Stepwise mutation of an antibody Fv against a Chitinophaga lipocalin-like protein

The target was a lipocalin-like domain-containing protein from Chitinophaga. Its site spanned several strands and adjoining loops, where exposed hydrophobic side chains lay among mostly acidic and polar neighbours. All structures and outcomes described here came from computation, not from experiment.

Target sequence: MKQLVVRTFVTCILLAVTKFSYGFNSADTAFKRLITKEWKLSSYEEKGKKFPPAPQHKEDKMIFYQNNEVKSTDGGKVEYGIWKYDADKKTLTVIDNDSLEETVLKVVKLDEAGCILEYQDPQGGILKMYMLPGKVSSLENK

Starting Fv: VH: QVQLVQSGAEVKKPGSSVKVSCKASGGTSTDGRDSWVRQAPGQGLEWMGGIDPSDGTTNYAQKFQGRVTITADESTSTAYMELSSLRSEDTAVYYCARRDTKTVFSFFWGQGTLVTVSS VL: DIQMTQSPSSLSASVGDRVTITCRASQSYSKYVNWYQQKPGKAPKLLIYADDLLQSGVPSRFSGSGSGTDFTLTISSLQPEDFATYYCQQDKGTKWTFGQGTKVEIK

Structure prediction before any mutation:
């Protein structure tokens, strides 16, 4: 099987964002507080249509830690990385620990109820990933 | 906690080879990428090459291509760097370093091995 | 291959000073820059990884910044134990490139 659509978190995008005035440092803190939990993959959206994960991806999840580490399960394979947030661009960058390749995701929505991340495939369309909160590990701070 | 322990200091003659070992303890030996870095007296850090022990893929700095061979033995958690055709300019402290890629993003360094090349 | 040009090569400073060291990559495709501290006779010690992330156990007076080709290490208030040589390093997985080093000396 060879499909670009089954890739979940690997490839780069560049976005421009409007800058804001001095004093919005709390946006980074608020983002860190909300993102640092377990997020389970619920569905994808492409070209306005939602669909469930492929069978090999139905258990996919990401766990973000306060020390900027991220652990993901991608088709049953556990991967480790680093995350960074750019509040001006509203982008979440995930850096794979092994390859050092980065994936830049637009943060469409993040609150207590859900997380929507958007990936722009350079050779394809826009893919939205809908994630629901899982159980957050207590005191997991690296 | 990973610790990297290197073999002891060596004195070599020009034209010979040296093989420095680097043994990892206290962690998993297959979950990192190993690099070798040298530092001549009073000089900066110079990357020589590296190896991914999971598939044996190596990458060498152009300056050392053809003279350096980096290997790993996963059964003993030991990496090796061999430098051939030694010259007096190869007198340096040789470090091994490991970047953990599969559990924790961090770097571990060996204590260094002084190699002196003199006639 | 990428070259990392570090400046200054040395500087003199007093305890309490703000110190800034810069590092420039030769290509805009630089991945991530790490910063190391090295004292005589010791192996390098990681301070900053991935441009701006503070390694565990490193004092918060150390910070990193930059992107693309231009990177900076800042020590906000120099302490006696900070007199050392500092190196920037680009990590491209199995390929590393070091800057030439910056020696920070007591004035």
């Amino acid at each position: 099987m060879k499909q670009l659509v089954v890739r979940t978190f690997v490839t780069c995008i560049l976005l421009a964002v409007t800058k804001f005035s001095y004093g919005f440092n709390s946006a980074d803190t608020a983002f860190k507080r909300l993102i640092t939990k377990e997020w389970k993959l619920s569905s994808y959206e492409e070209k306005g249509k939602k669909f469930p994960p492929a069978p090999q991806h139905k258990e996919d999840k990401m766990i973000f830690y306060q020390n900027n580490e991220v652990k993901s399960t991608d088709g049953g394979k556990v991967e480790y990385g680093i995350w960074k947030y750019d509040a001006d661009k509203k982008t979440l960058t995930v850096i794979d620990n092994d390859s050092l390749e980065e994936t830049v995701l637009k943060v469409v929505k993040l609150d207590e109820a859900g997380c929507i991340l958007e990936y722009q495939d350079p050779q394809g369309g826009i893919l939205k990933m809908y994630m629901l909160p899982g159980k957050v590990s207590s005191l997991e701070n690296k | 906690q990973v610790q990297l322990v290197q073999s002891g200091a060596e004195v070599k003659k020009p034209g010979s080879s040296v093989k420095v070992s680097c043994k990892a303890s206290g962690g998993t030996s297959t979950d990192g990428r190993d690099s070798w870095v040298r530092q001549a007296p009073g000089q900066g850090l110079e990357w020589m090459g590296g190896i991914d022990p999971s598939d044996g893929t190596t990458n060498y700095a152009q300056k050392f291509q053809g003279r350096v061979t980096i290997t790993a033995d996963e059964s003993t958690s030991t990496a090796y760097m061999e430098l051939s055709s030694l010259r007096s300019e190869d007198t340096a402290v040789y470090y091994c370093a490991r970047r953990d890629t599969k559990t924790v993003f961090s770097f571990f360094w060996g204590q260094g091995t002084l190699v002196t090349v003199s006639s | 291959d990428i070259q990392m040009t570090q400046s200054p090569s040395s500087l003199s400073a007093s305890v309490g000073d703000r110190v800034t060291i810069t590092c420039r990559a030769s290509q805009s495709y630089s991945k991530y820059v790490n910063w190391y501290q090295q004292k005589p006779g010791k192996a390098p010690k990681l301070l900053i990884y991935a441009d701006d992330l503070l390694q565990s156990g490193v004092p918060s007076r150390f910070s990193g910044s930059g992107s693309g080709t231009d990177f900076t290490l800042t020590i906000s208030s120099l302490q006696p134990e900070d007199f050392a040589t500092y190196y920037c390093q680009q990590d491209k997985g199995t390929k590393w490139t070091f800057g030439q080093g910056t020696k920070v000396e007591i004035k």

Binder residues are marked HC (heavy chain) or LC (light chain), with sequential numbering along each chain. In the starting model, HC CDR-H3 lay against the target loop containing N97 and D98, while the LC met the neighbouring strands. Salt bridges joined HC R33 to target D98, LC K31 to target E101, and LC D52 to target K84. Each round mutated the best design so far, the incumbent, and was judged against it.

Round 1 combined LC K31->R, Y49->E and L53->S, which, per the model, probably impaired recognition of the target severely. In the incumbent, LC K31 in CDR-L1 paired with target E101, framework LC Y49 rested on target I82, and LC L53 in CDR-L2 met target N68 and K84. The variant had no reliable binding pose. Replacing two packing side chains with polar ones may have been costly, but no mutation could be singled out, and all were discarded.

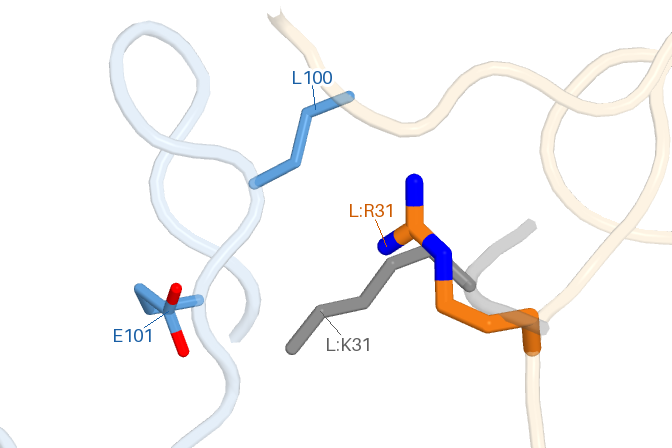
LC K31->R is shown near target L100 and E101, with the old side chain in gray, the new one in orange and target residues in blue. Throughout, dashed lines are the polar contacts of just the one model drawn; the text follows the consensus of the predictions, so the two can differ.

Carrying HC F105->L with LC D91->Y and K92->W, the modelled complex of round 2 appeared far less stable than the incumbent, which was retained. HC F105 in CDR-H3 had covered target I82, N97 and L100. In CDR-L3, LC D91 had pressed against target L100 and LC K92 had grazed it. Two new aromatic side chains might have crowded that leucine, although the variant could not be placed with confidence.

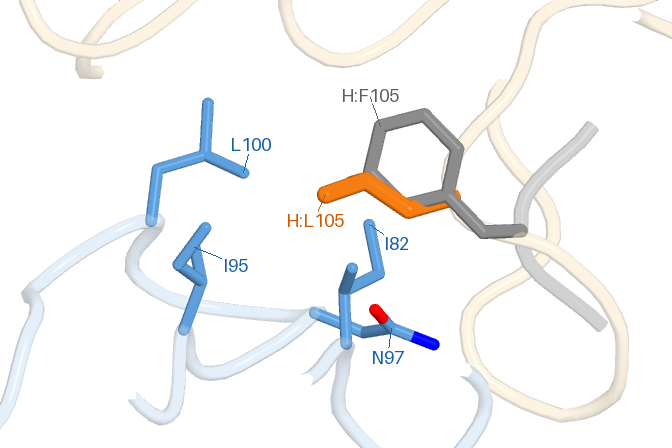
HC F105->L is shown with target I82, I95, N97 and L100.

With LC Y32->R, L53->E and G93->L in round 3, the Fv was predicted to bind much worse. LC Y32 in CDR-L1 had packed against target I95 and hydrogen-bonded to target E102, while LC G93 in CDR-L3 had only brushed target L100. The set also removed the leucine at LC 53, as round 1 had. No dependable pose emerged to show which change mattered, and none was kept.

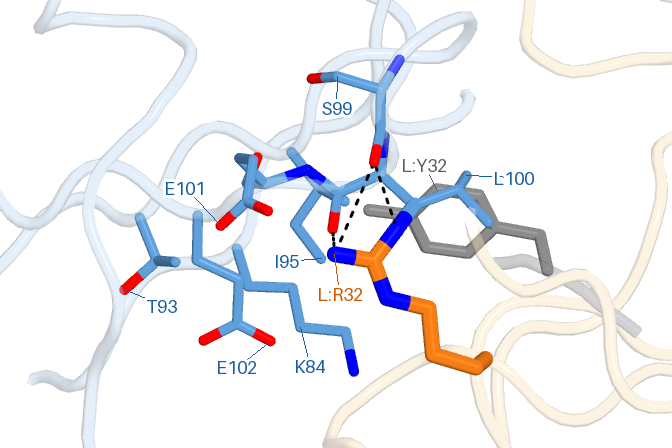
LC Y32->R is shown among target residues including K84, I95, L100 and E102.

Round 4 made HC T101->H alone, and the model indicated that recognition was probably greatly impaired. This CDR-H3 threonine had sat against target N97 and D98, whereas the histidine variant found no convincing pose. A rigid imidazole ring plausibly fitted poorly so close to the target loop. The incumbent stood.

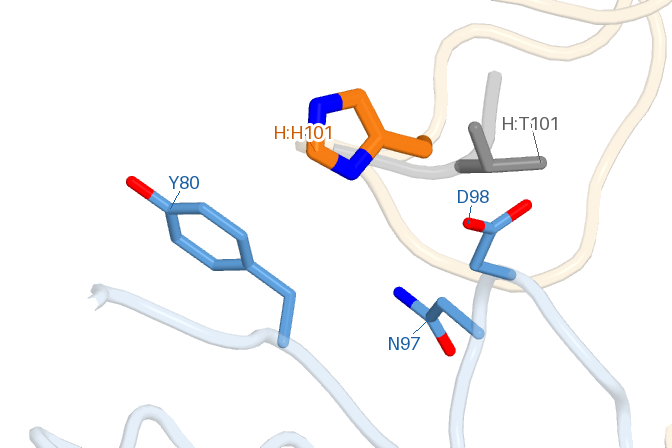
HC T101->H is shown beside target Y80, N97 and D98.

In round 5, with HC F105->H and LC L53->I and K92->P, the computed complex appeared less stable than the incumbent. LC I53 preserved the contacts with target N68 and K84, and LC P92 settled against target L100. However, the pose shifted, and HC H105 lay on target E69, away from the largely hydrophobic patch that phenylalanine had covered. HC R99 and LC D91 lost their packing with target L100, as did HC T101 with target D98. These losses may have outweighed the new contacts, and the set was dropped.

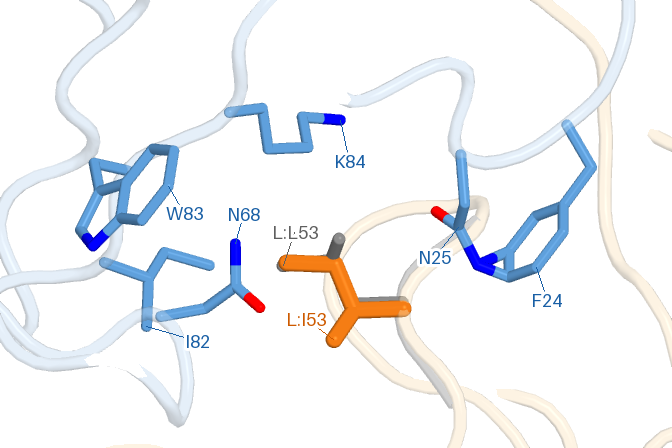
LC L53->I is shown with target residues including N68, I82, W83 and K84.

With LC G93->P in round 6, the Fv was expected to bind about equally well. Glycine had scarcely reached target L100, whereas proline packed against target S99. CDR-L3 thus seemed to tolerate a more constrained backbone here, but the added contact brought no clear gain, and glycine stayed.

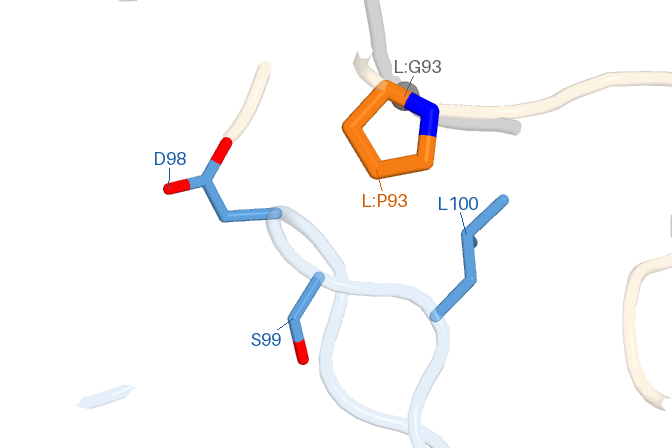
LC G93->P is shown next to target D98, S99 and L100.

Round 7 introduced HC T103->S, HC F105->L and LC Y32->R, which by the model's estimate probably left recognition intact. In CDR-H3, HC T103 had only skimmed target E69 and Y80, while serine hydrogen-bonded to that glutamate. HC L105 moved onto target N67 and E69, and LC R32 lay against target L100 instead of I95 and E102. In the shifted pose, HC T101 and V104 gained contacts with target N97, and LC L53 reached target I82. Conversely, HC R99 let go of target N97 and L100, and HC T101 of target D98. Gains and losses apparently balanced, and the incumbent remained.

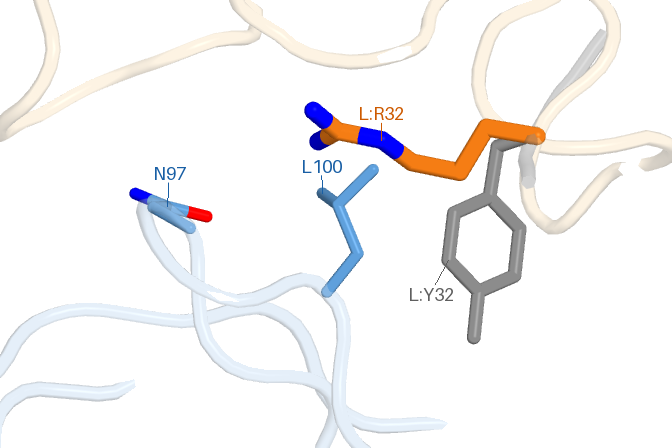
LC Y32->R is shown with target N97 and L100.

Bearing HC T101->L, HC T103->S and LC G93->P, the predicted complex of round 8 appeared more stable than the incumbent. Where threonine had simply packed, HC L101 made a backbone hydrogen bond to target N97 while still touching target D98. HC S103 again bonded to target E69, and LC P93 lay against target S99 and L100. HC V104 gained target N97, LC L53 gained target I82, and HC F105 traded target I82 for E69, while HC R99 lost its hold on target N97 and L100. A hydroxyl suits an exposed carboxylate, so the serine may have helped, but it was not tested alone. All three mutations were carried forward.

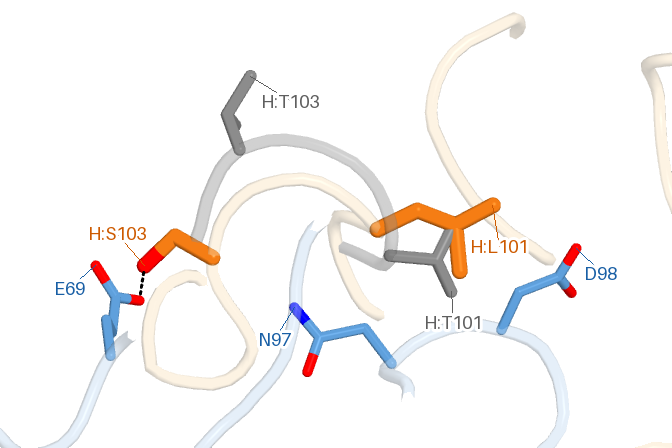
HC T101->L and HC T103->S are shown with target E69, N97 and D98.

With LC L53->S in round 9, the Fv was predicted to bind far worse. Leucine had spanned target N68, I82 and K84, and the serine variant yielded no trustworthy pose. Serine was presumably too small and polar to cover the isoleucine and the aliphatic stem of the lysine. This suggested that the same mutation had contributed to the loss in round 1. Leucine was kept.

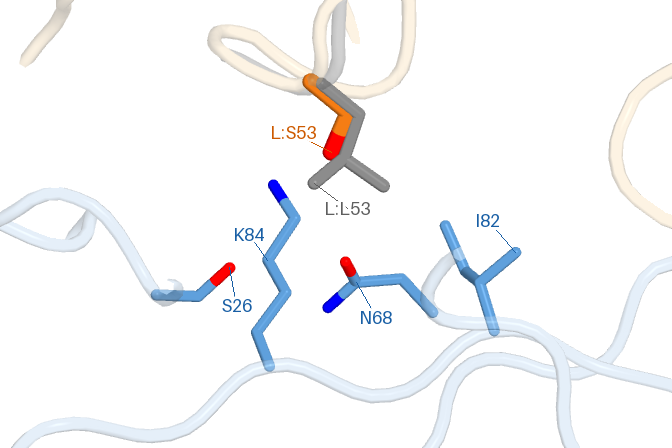
LC L53->S is shown near target S26, N68, I82 and K84.

Round 10 joined HC F105->E to LC D52->N and P93->A, and according to the model recognition probably suffered heavily. The set put a carboxylate where HC F105 had touched target E69, neutralized the CDR-L2 partner of target K84, and removed the proline ring from target S99 and L100. Charge repulsion and a lost salt bridge were both plausible causes, but no reliable pose was obtained and the effects could not be separated. The incumbent was unchanged.

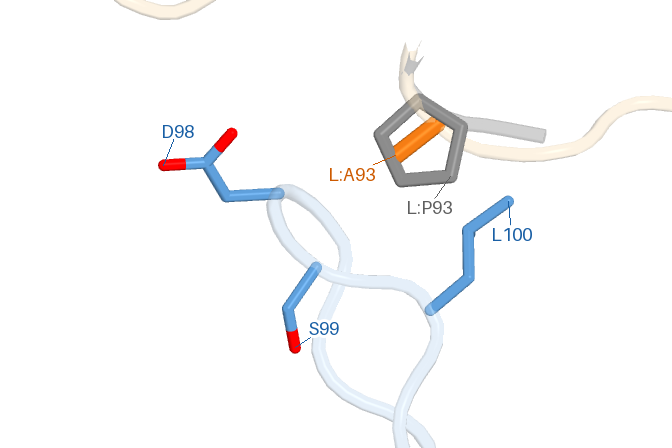
LC P93->A is shown beside target D98, S99 and L100.

Carrying LC Y32->K, the modelled complex of round 11 appeared more stable than the incumbent. Lysine kept the packing against target I95, replaced the tyrosine's hydrogen bond to target E102 with a salt bridge, and both touched target L100 and bonded to its backbone. LC K31 also came against target E102, while LC S67 lost contact with target S21. A flexible hydrocarbon chain tipped with a positive charge seemed to suit this border between hydrophobic and acidic residues. Arginine had been tried only in mixed sets, without gain, so charge alone could not be assumed sufficient. The lysine was adopted.

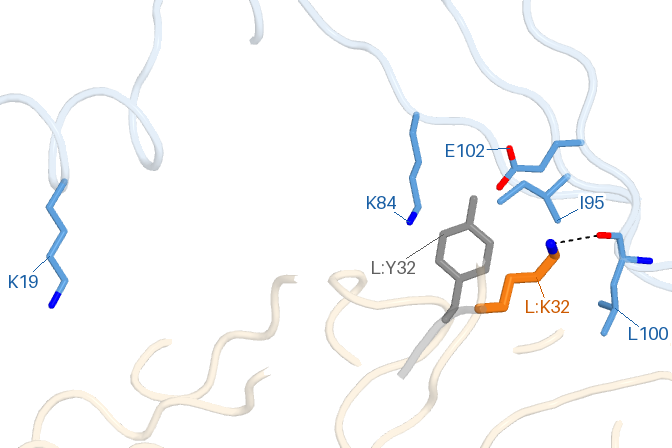
LC Y32->K is shown with target residues including K84, I95, L100 and E102.

After the reversion HC L101->T in round 12, the Fv was expected to bind about as well as the incumbent. Threonine retained the backbone hydrogen bond to target N97, although its packing against target D98 lapsed, as did that of LC K31 against target E102. The leucine side chain therefore seemed to add little in this background, but it stayed in the incumbent.

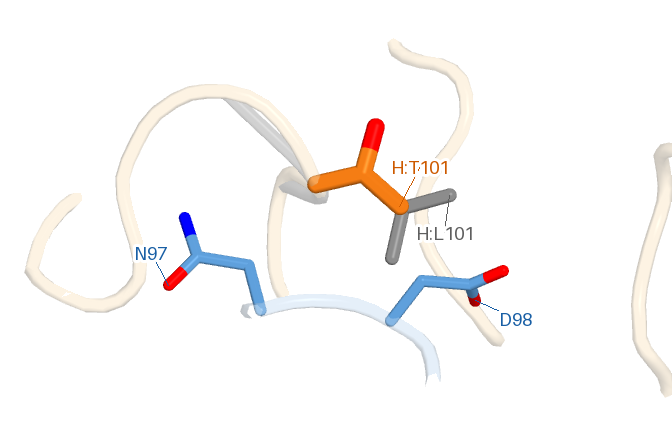
HC L101->T is shown next to target N97 and D98.

Round 13 made HC K102->P, which in the model probably weakened recognition sharply. This CDR-H3 lysine had leaned on target Y80, and the variant could not be reliably positioned. Proline lacks both the reach of lysine and an amide hydrogen, and it may have distorted the loop between the hydrogen bonds made by HC L101 and S103. It was rejected.

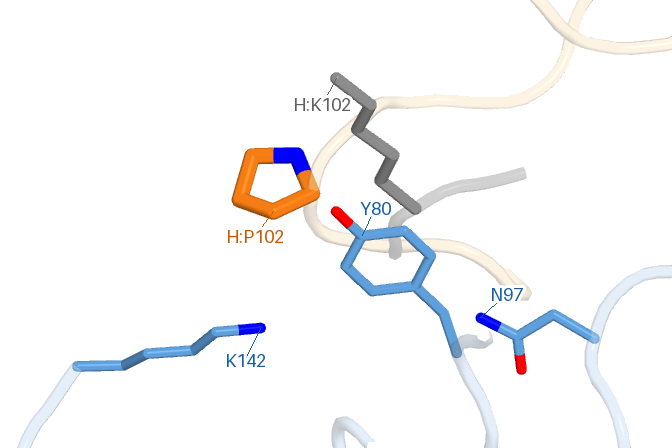
HC K102->P is shown with target Y80, N97 and K142.

With HC D52->K and L101->N in round 14, the computed complex appeared more stable than the incumbent. HC D52 in CDR-H2 had lain near the like-charged target D98 in the starting design and had no steady contact in the incumbent, whereas lysine formed a salt bridge with that aspartate. HC N101 kept the backbone bond to target N97 and replaced the packing against target D98 with a hydrogen bond to its backbone. Both changes plausibly complemented this polar, acidic loop, although their shares were not resolved, and both were kept.

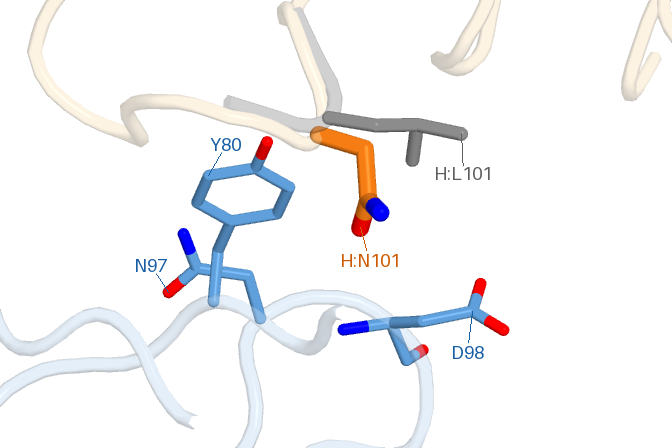
HC L101->N is shown beside target Y80, N97 and D98.

The round 14 design was the best overall and was predicted to bind far better than the starting Fv. It carried HC D52->K, T101->N and T103->S, together with LC Y32->K and G93->P.

Final Fv: VH: QVQLVQSGAEVKKPGSSVKVSCKASGGTSTDGRDSWVRQAPGQGLEWMGGIKPSDGTTNYAQKFQGRVTITADESTSTAYMELSSLRSEDTAVYYCARRDNKSVFSFFWGQGTLVTVSS VL: DIQMTQSPSSLSASVGDRVTITCRASQSYSKKVNWYQQKPGKAPKLLIYADDLLQSGVPSRFSGSGSGTDFTLTISSLQPEDFATYYCQQDKPTKWTFGQGTKVEIK

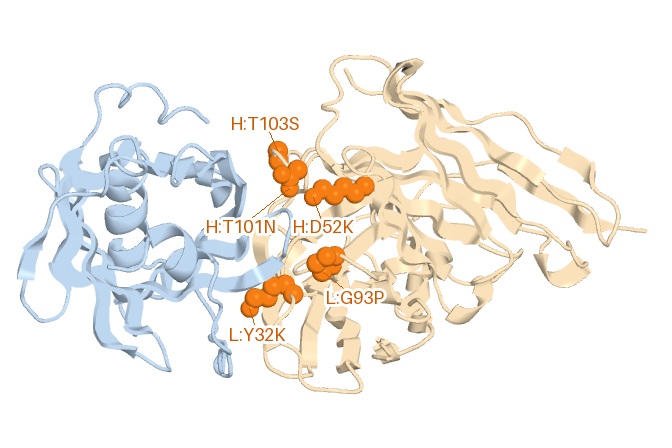
The whole final complex is shown with the target in pale blue, the binder in pale orange and side chains that differ from the start as orange spheres.

Overall, the predictions favored positive charges facing the target's acidic stretch, with HC R33 and K52 at target D98 and LC K31 at target E101. Lysine was also preferred to tyrosine at LC 32, although in the final model it packed against target I95 and lay near the like-charged target K84, without its earlier salt bridge. Target I82 and K84 were served by aromatic LC Y49, the backbone of LC A50, acidic LC D52 and an aliphatic side chain at LC 53, while LC D91 and P93 covered target L100. In CDR-H3, the favored design placed compact hydrogen-bonding residues at HC 101, facing target N97 and D98, and at HC 103, facing target E69, with HC K102, V104 and F105 supplying packing. The predictions argued most directly against serine at LC 53, histidine at HC 101 and proline at HC 102. More tentatively, since the evidence came from combined mutations, they disfavored bulky additions to CDR-L3, loss of the charge at LC 52, and new acidic residues at LC 49, LC 53 or HC 105.